# A helical minibinder for Regulator of ribonuclease activity A

Our starting design is a 63-residue minibinder that rests its first and third helices against the strands and loops of its target, Regulator of ribonuclease activity A.

Here is the target: MKYDTSDLCDIYHEEVNVVEPLFSNFGGRTSFGGKITTVKCFEDNGLLFDLLEENGLGRVLVVDGGGSVRRALINAELAELALKNEWEGIVVYGAVRQVDDLAELDIGIQAMAAIPVGAADEGVGESDIRVNFGGVTFFSGDHLYADNTGIILSEDPLDIE

And here is the starting design: SLFLVDERERPNYLRVMRRALKQLGADSEELVRRAYEAARQLAFRDRDEAVDWGMAWLAARVQ

Predicted starting complex, target first:
């Protein structure tokens, strides 16, 4: 499914919240969307391995990394796992690495920056909790739509035809 | 650290308060607006605290 966030904002004006423009797409899929699952983790990607092993069809993982760009939360291995399990995309309030590899994968990966240093994988953090970044509050079960113009969130799925 | 529920926070705050009120079994744009106006009078550590405060404020008024 190809989404146009500008069109969606024009049509659904008051039903969407616009995420602040802090992100760029590092993945090979430029337009993506789905029902979100939230996770909060700080410089530790252990929970991301657990979550991305789930069936991801129609889902987007929203990662609140605290805005840390000192260590990358998403790497090529995680992105390949996400693609294998049919995740639509990943939005990271934080950093990614191995970006040349990420660009070859048919998955959306919106993040703040690239950094070559990896995170710990101790599994510290919490999933399915309320997270806040980009001027927006995210709840698991909300719907996210993204393209190269930006990211929007709605409580209910938008009618895309 | 100082977080204010100012005009930039208004669209998100109203949305979150509306969602919270719905989960409490009520639907009142007046209460949602009042929660925002009340939160504007305060300062918080972060957005999470501001949201928690507003949710508690609403819960107290639908009891």
């Amino acid at each position: 499914m190809k989404y146009d966030t500008s069109d969606l904002c024009d049509i659904y004006h008051e039903e969407v919240n616009v995420v602040e423009p802090l992100f760029s797409n590092f993945g090979g899929r430029t337009s993506f969307g789905g029902k979100i699952t939230t996770v909060k983790c700080f410089e530790d990607n252990g929970l991301l391995f657990d979550l991305l092993e789930e069936n991801g069809l129609g889902r987007v993982l929203v990662v609140d990394g605290g805005g840390s760009v000192r260590r990358a939360l998403i790497n090529a291995e995680l992105a390949e796992l996400a693609l294998k399990n049919e995740w639509e995309g990943i939005v990271v309030y934080g950093a990614v690495r191995q970006v040349d590899d990420l660009a070859e994968l048919d998955i959306g990966i919106q993040a703040m920056a690239a950094i070559p240093v990896g995170a710990a994988d101790e599994g510290v953090g919490e999933s399915d909790i309320r997270v806040n970044f980009g001027g927006v509050t995210f709840f698991s079960g909300d719907h996210l739509y993204a393209d190269n113009t930006g990211i929007i969130l709605s409580e209910d799925p938008l009618d895309i035809e | 650290s100082l977080f204010l529920v100012d005009e930039r926070e208004r669209p998100n705050y109203l949305r979150v308060m509306r969602r919270a009120l719905k989960q409490l079994g009520a639907d009142s744009e007046e209460l949602v607006r009042r929660a925002y106006e009340a939160a504007r009078q305060l300062a918080f550590r972060d957005r999470d605290e501001a949201v928690d405060w507003g949710m508690a404020w609403l819960a107290a008024r639908v009891q």

On binder helix 1, N12 meets target V136 and T137, and R15 reaches target N17, T137 and D142. Binder V16 leans on target T137 and F139, while R19 lies against target F139 and pairs with the acids D142 and E155. On helix 3, binder R47 touches target N132 and G135, and binder D48, V51 and D52 gather around target R130.

Every structure and binding effect we discuss is a computed guess, presumably reasonable but never measured. Each trial starts from the best design so far, and we keep its swaps only if they improve on that design.

## Trial 1: D to W at position 48

Let's begin with binder D48, which forms a salt bridge with target R130 and a hydrogen bond with target N132. We swap it for tryptophan.

The calculation strongly disfavors this design and finds no reliable placement for it. A bulky ring probably cannot fit where the small polar side chain sits, so we leave D48 alone.

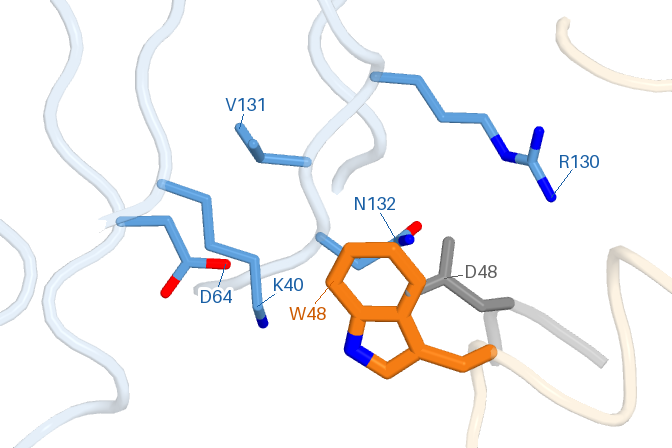
D to W at position 48, with the old side chain in gray, the new one in orange, and target residues including R130 and N132 in blue. The close-ups each come from a single predicted structure, whose polar contacts are dashed; the text counts only contacts that most of the models share.

## Trial 2: V to I at position 51

A turn along the helix, binder V51 rests against target R130. Isoleucine lengthens it by a single carbon.

This design is expected to be a stronger binder, and we keep the swap. I51 holds on to R130 and also reaches target T137, which suggests that the extra carbon fills a small gap.

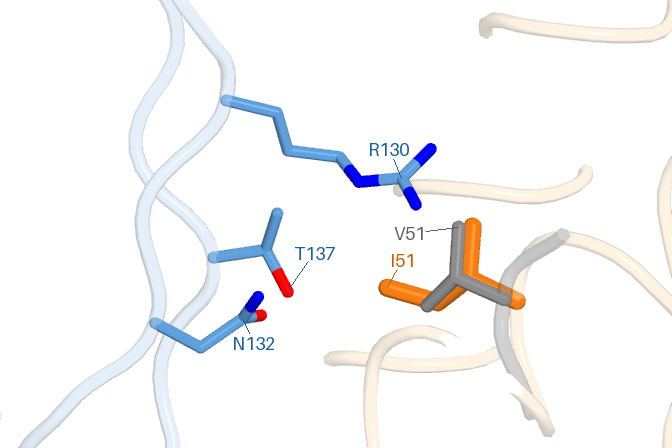
V to I at position 51, beside target R130, N132 and T137.

## Trial 3: E to W at position 9 and D to N at position 48

Now we make two swaps together. Binder E9, which has no lasting contact with the target, becomes tryptophan. Binder D48, the partner of target R130 and N132, becomes asparagine.

The pair is favored by the calculation, and both swaps go forward. W9 settles against target G135. N48 gives up the salt bridge, but lies against R130 and hydrogen bonds to its backbone and side chain, as well as to N132. Nearby contacts shift too, with binder R15 losing its salt bridge to target D142. The gain could come from the new ring, the amide or both.

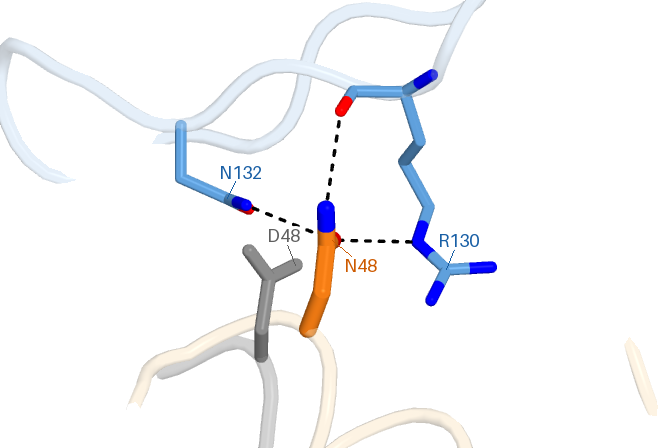
D to N at position 48, with target R130 and N132.

## Trial 4: D to Q at position 52

Binder D52 also forms a salt bridge with target R130. Here we again trade an acid for an amide, this time glutamine.

The result is expected to be a much weaker binder. Q52 only grazes R130, and across the interface binder R19 loses its salt bridge to target E155. With position 48 now neutral, D52 may be supplying the negative charge that R130 needs.

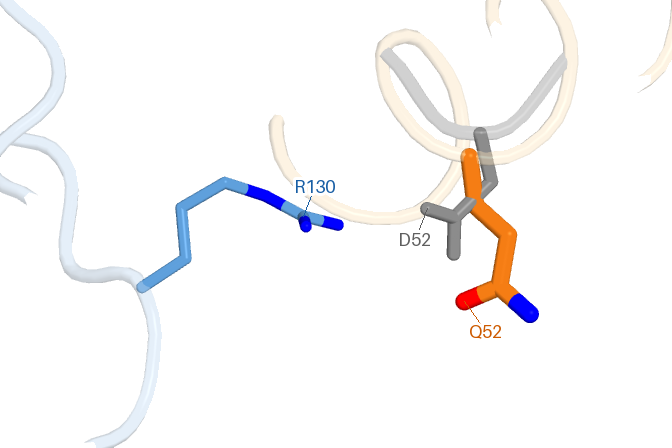
D to Q at position 52, next to target R130.

## Trial 5: R to P at position 8 and M to H at position 55

In the best design so far, binder R8 pairs with target E20, and binder M55 just brushes target R130. We make them proline and histidine, respectively.

The calculation disfavors the combination. Neither new residue keeps a steady hold on the target. Losing the salt bridge is a plausible cause, as is putting proline in a helix, but we cannot rule out the histidine.

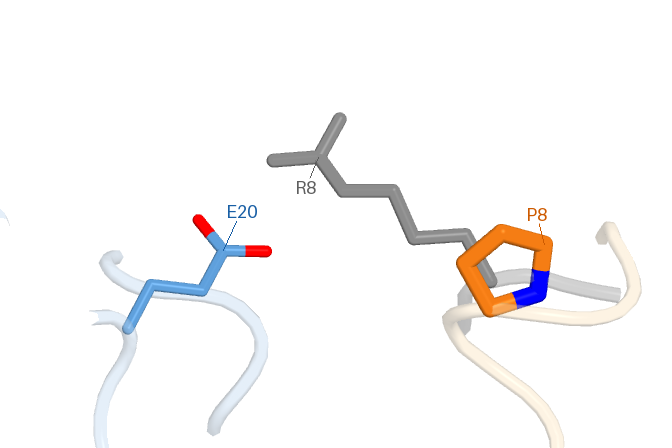
R to P at position 8, with target E20.

## Trial 6: R to K at position 8

This time we change binder R8 alone, offering its partner, target E20, the positive charge of a lysine.

Predicted binding is about the same, so R8 stays. K8 makes only glancing contact with E20, which suggests that a firm salt bridge here contributes little.

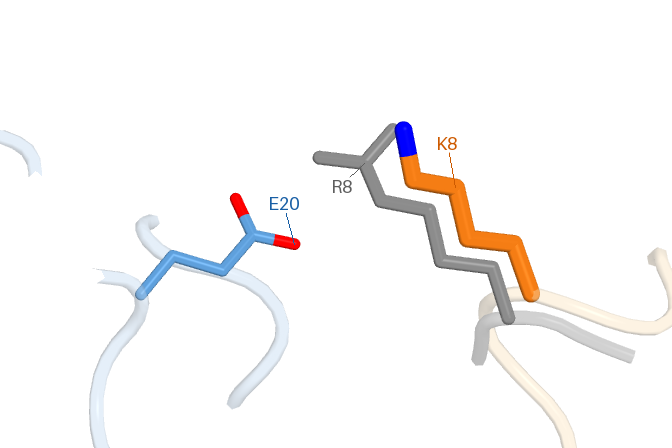
R to K at position 8, near target E20.

## Trial 7: R to P at position 19 and R to M at position 47

Binder R19 lies against target F139 and E155, and forms salt bridges with D142 and E155. Binder R47 rests on target N132. The first becomes proline and the second methionine.

This variant is heavily disfavored by the calculation. M47 still touches N132, but P19 is left with only a faint contact to E155, and the return of binder R15's salt bridge to D142 does not compensate. Proline is the likelier culprit, since it removes the charge and can distort the helix, though this trial cannot separate the swaps.

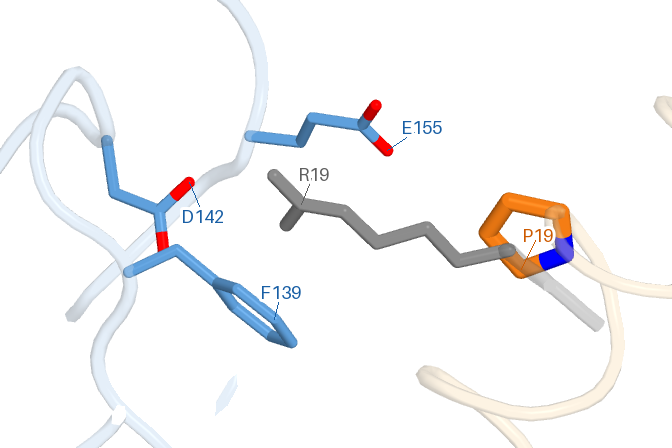
R to P at position 19, with target F139, D142 and E155.

## Trial 8: R to Y at position 19

What if we change only binder R19? Tyrosine puts an aromatic ring where the arginine meets target F139, D142 and E155.

We get a design that is expected to bind far more weakly. Y19 rests on E155, without the salt bridges or the F139 contact. Tyrosine fits a helix much more readily than proline, so the shared problem is probably the loss of arginine's charge and reach.

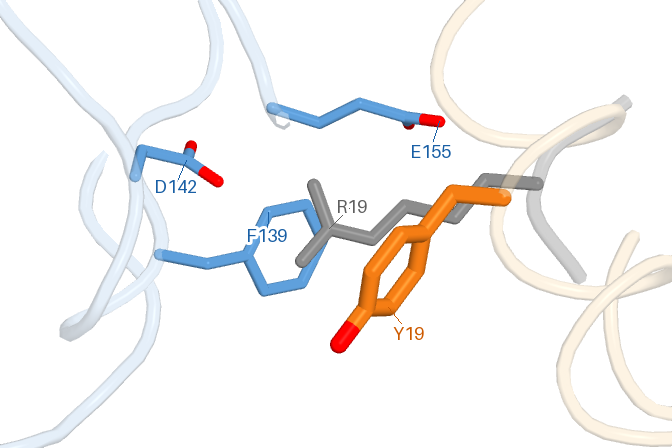
R to Y at position 19, facing target F139, D142 and E155.

## Trial 9: N to M at position 12

Binder N12 tucks against target G135 and V136 and hydrogen bonds to the backbone and side chain of T137. We replace it with methionine.

Predicted binding falls sharply, and the binder has no dependable position on the target. Methionine is longer and lacks the amide, so it presumably cannot reproduce that close polar fit to the strand.

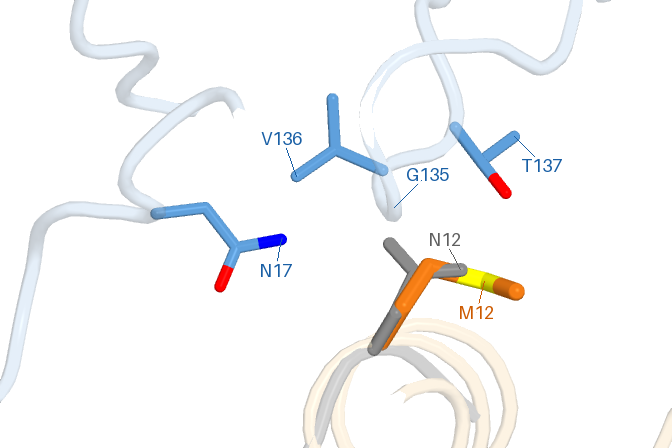
N to M at position 12, overlaid on the earlier design's pose, with target N17, G135, V136 and T137.

## Trial 10: N to H at position 12

We stay with binder N12 and its hydrogen bonds to target T137, and try histidine, which can both donate and accept such bonds.

The calculation strongly disfavors this swap too, again leaving the binding arrangement uncertain. Polarity alone seems insufficient. The site probably depends on the size and geometry of asparagine.

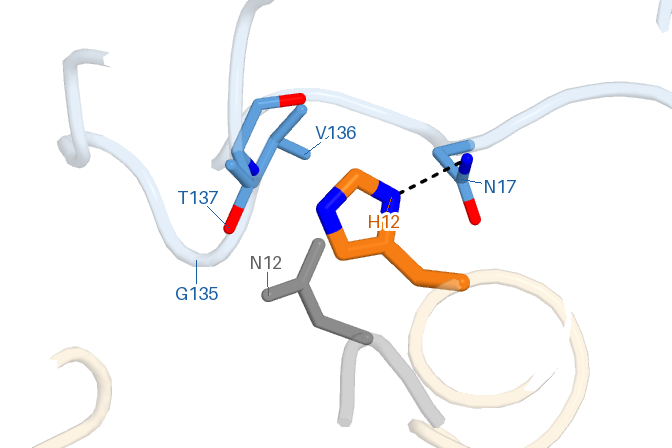
N to H at position 12, among target N17, G135, V136 and T137.

## Trial 11: E to D at position 7 and M to E at position 55

Binder E7 has no regular partner on the target, and binder M55 only skims target R130. We swap in aspartate and glutamate, respectively.

The calculation has no real preference, so neither swap is kept. D7 stays out of the interface, while E55 gains a salt bridge to R130 and binder R19 loses its bridge to target E155. These changes may cancel, or R130 may have little use for another acid.

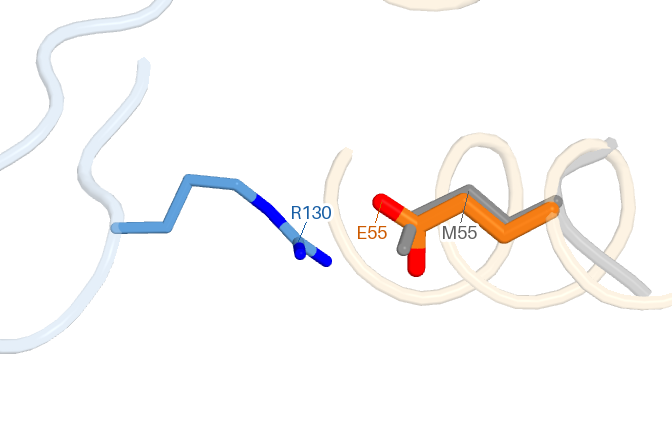
M to E at position 55, with target R130.

## Trial 12: V to I at position 16

At this stage binder V16 leans on target F139. We add a carbon by making it isoleucine.

This design is expected to be a far weaker binder. I16 touches both T137 and F139 on the target, while binder N12 loses contact with target G135. The extra bulk may nudge helix 1 out of place, but the contacts do not explain so large a drop.

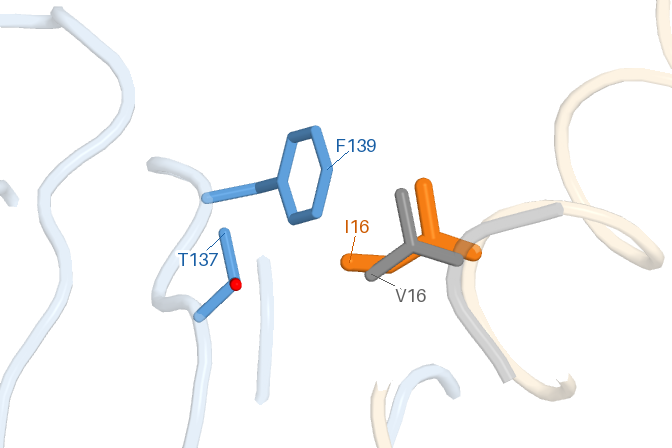
V to I at position 16, beside target T137 and F139.

## Trial 13: R to G at position 47 and I to R at position 51

On helix 3, binder R47 touches target N132, and binder I51 sits against target R130 and T137. We change the first to glycine and the second to arginine.

Together they are strongly disfavored by the calculation, and no convincing complex emerges. Glycine may loosen the helix, and the new arginine may crowd and repel R130. Either could be responsible.

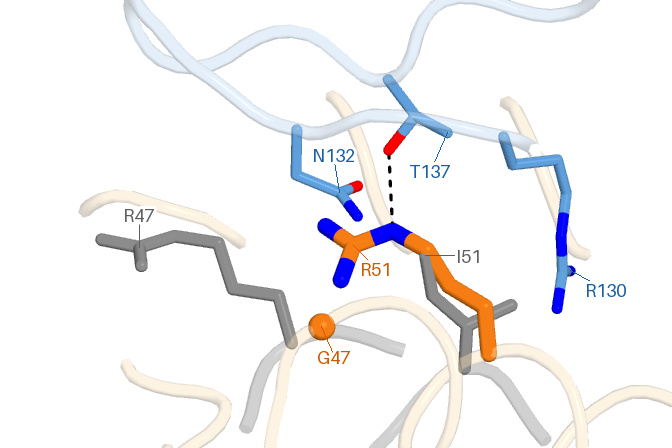
I to R at position 51 and R to G at position 47, with target R130, N132 and T137.

## Trial 14: R to N at position 47

Next, binder R47 alone becomes asparagine, shortening the side chain that rests on target N132.

Expected binding is essentially unchanged, and we retain R47. N47 keeps the contact and adds hydrogen bonds to target N132 and T137. Those bonds may simply replace ones made with water, leaving little net gain.

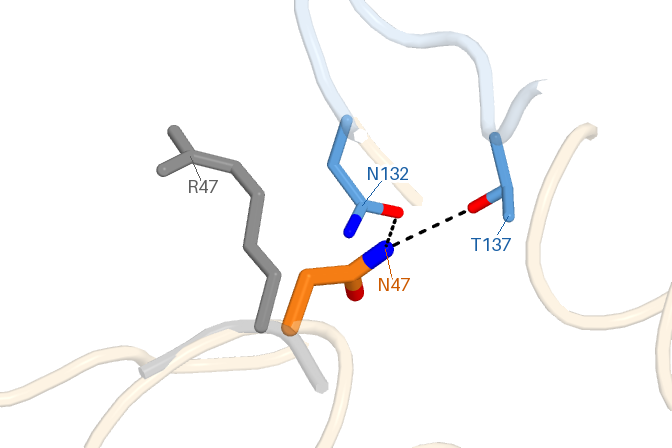
R to N at position 47, near target N132 and T137.

## Trial 15: K to R at position 22 and V to P at position 32

Neither binder K22, on helix 1, nor binder V32, on helix 2, has a steady contact with the target. They become arginine and proline, respectively.

The calculation favors this pair, and it becomes the best design so far. R22 forms a salt bridge with target E155, while P32 makes no lasting contact. The new bridge is the more obvious explanation, although proline could be affecting the binder's own shape.

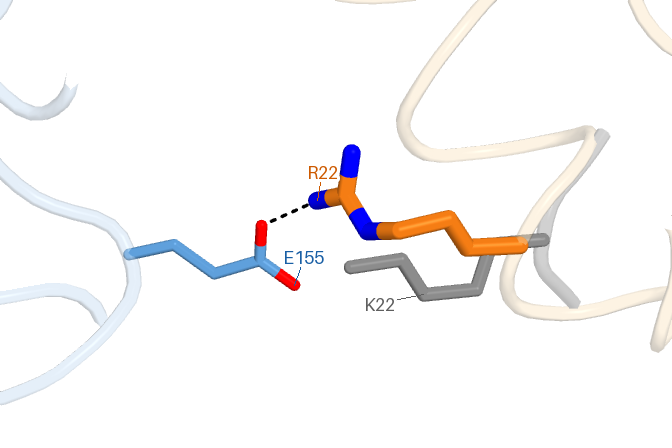
K to R at position 22, with target E155.

## Trial 16: R to M at position 15 and D to V at position 52

Binder R15 lies against target N17 and hydrogen bonds to it, and binder D52 pairs with target R130. We make both hydrophobic, with methionine at 15 and valine at 52.

A much weaker binder is expected, with no trustworthy placement on the target. Each helix gives up a polar side chain at the interface, and we cannot tell from this trial which loss matters more.

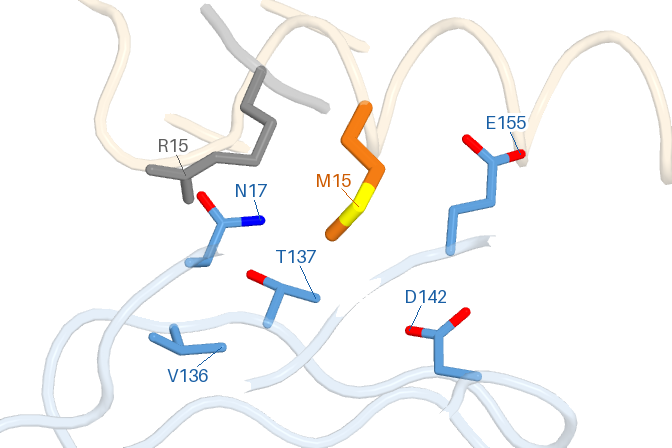
R to M at position 15, with target residues including N17, T137 and D142.

## Trial 17: I to K at position 51

We return to binder I51, nestled against target R130 and T137, and swap it for lysine.

The swap is heavily disfavored by the calculation, which cannot settle on how the proteins meet. As with arginine here, we are probably bringing a positive charge too close to R130 while giving up a compact hydrophobic contact.

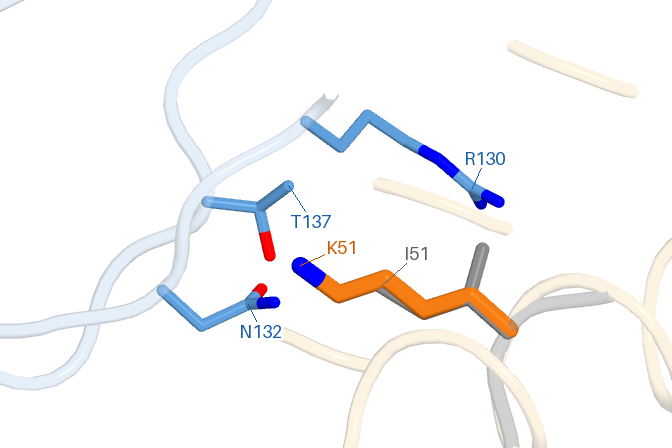
I to K at position 51, overlaid on the earlier design's pose, with target R130, N132 and T137.

## Trial 18: D to Y at position 52

Binder D52, the acid paired with target R130, now becomes tyrosine, whose ring can in principle stack against an arginine.

This variant is expected to bind much more weakly. Y52 hardly reaches R130, and a regained hydrogen bond from binder R15 to the backbone of target T137 does not make up for it. As with glutamine, the missing negative charge is the likely reason.

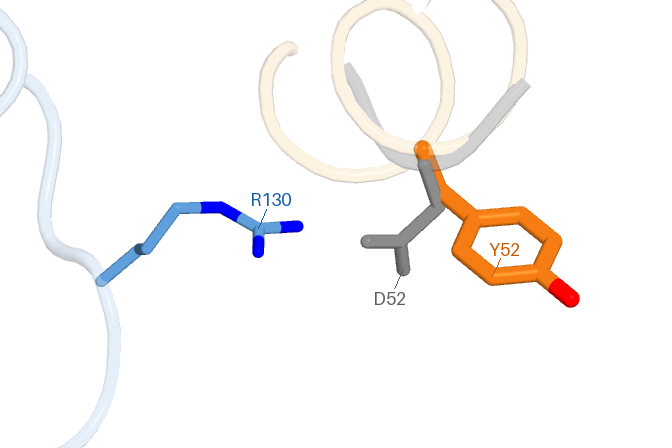
D to Y at position 52, next to target R130.

## Trial 19: R to P at position 15

Here we replace binder R15, which rests on and hydrogen bonds to target N17, with proline.

The calculation disfavors it by a wide margin. P15 keeps only a trace of the N17 contact. Proline may also bend helix 1, so we cannot attribute the whole effect to losing arginine.

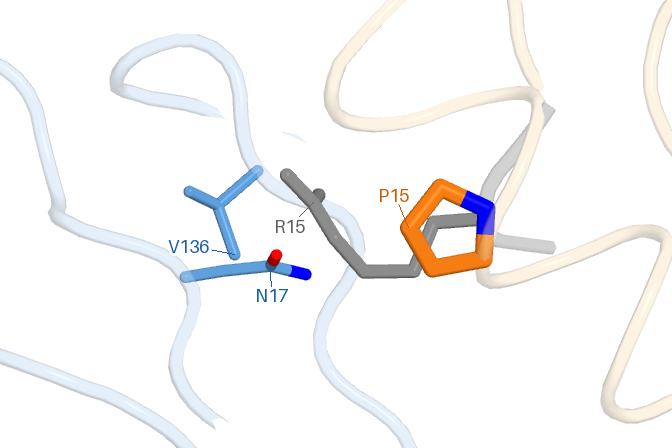
R to P at position 15, with target N17 and V136.

## What this target wants from a binder

The best design overall comes from trial 15. It carries E to W at position 9, K to R at position 22, V to P at position 32, D to N at position 48 and V to I at position 51. It is expected to be a much stronger binder than the starting design, and its interface is predicted with confidence.

Here is its sequence: SLFLVDERWRPNYLRVMRRALRQLGADSEELPRRAYEAARQLAFRDRNEAIDWGMAWLAARVQ

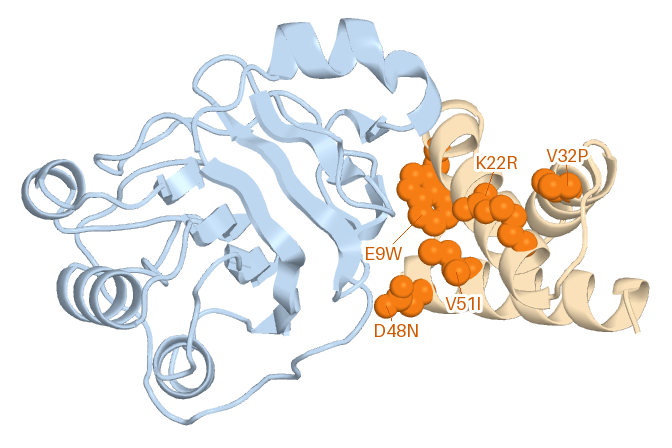
The whole final complex, with the target in pale blue, the binder in pale orange, and the side chains that differ from the start as orange spheres.

So what should we take away? On binder helix 1, the predictions favor asparagine at 12 to hydrogen bond with target T137, and a small valine at 16 against target F139. They favor arginine at 19 for the target acids D142 and E155. Arginine also looks useful at 15, facing target N17, and at 22, facing E155, though that evidence is entangled with proline or paired swaps.

On helix 3, the predictions favor surrounding target R130 with a small polar residue at 48, a hydrophobic isoleucine at 51 and a negatively charged aspartate at 52. Binder N48 and W9 are favored as a pair, as are R22 and P32, so their individual contributions remain unknown. Binder positions 7, 8, 47 and 55 appear more forgiving.

The predictions argue against larger side chains at 12 and 16, a bulky ring at 48, positive charge at 51, removing the charge at 19 or 52, and proline along the binding face of helix 1. Added contacts alone do not ensure better predicted binding, so look first at whether a side chain's size and charge suit the spot it faces.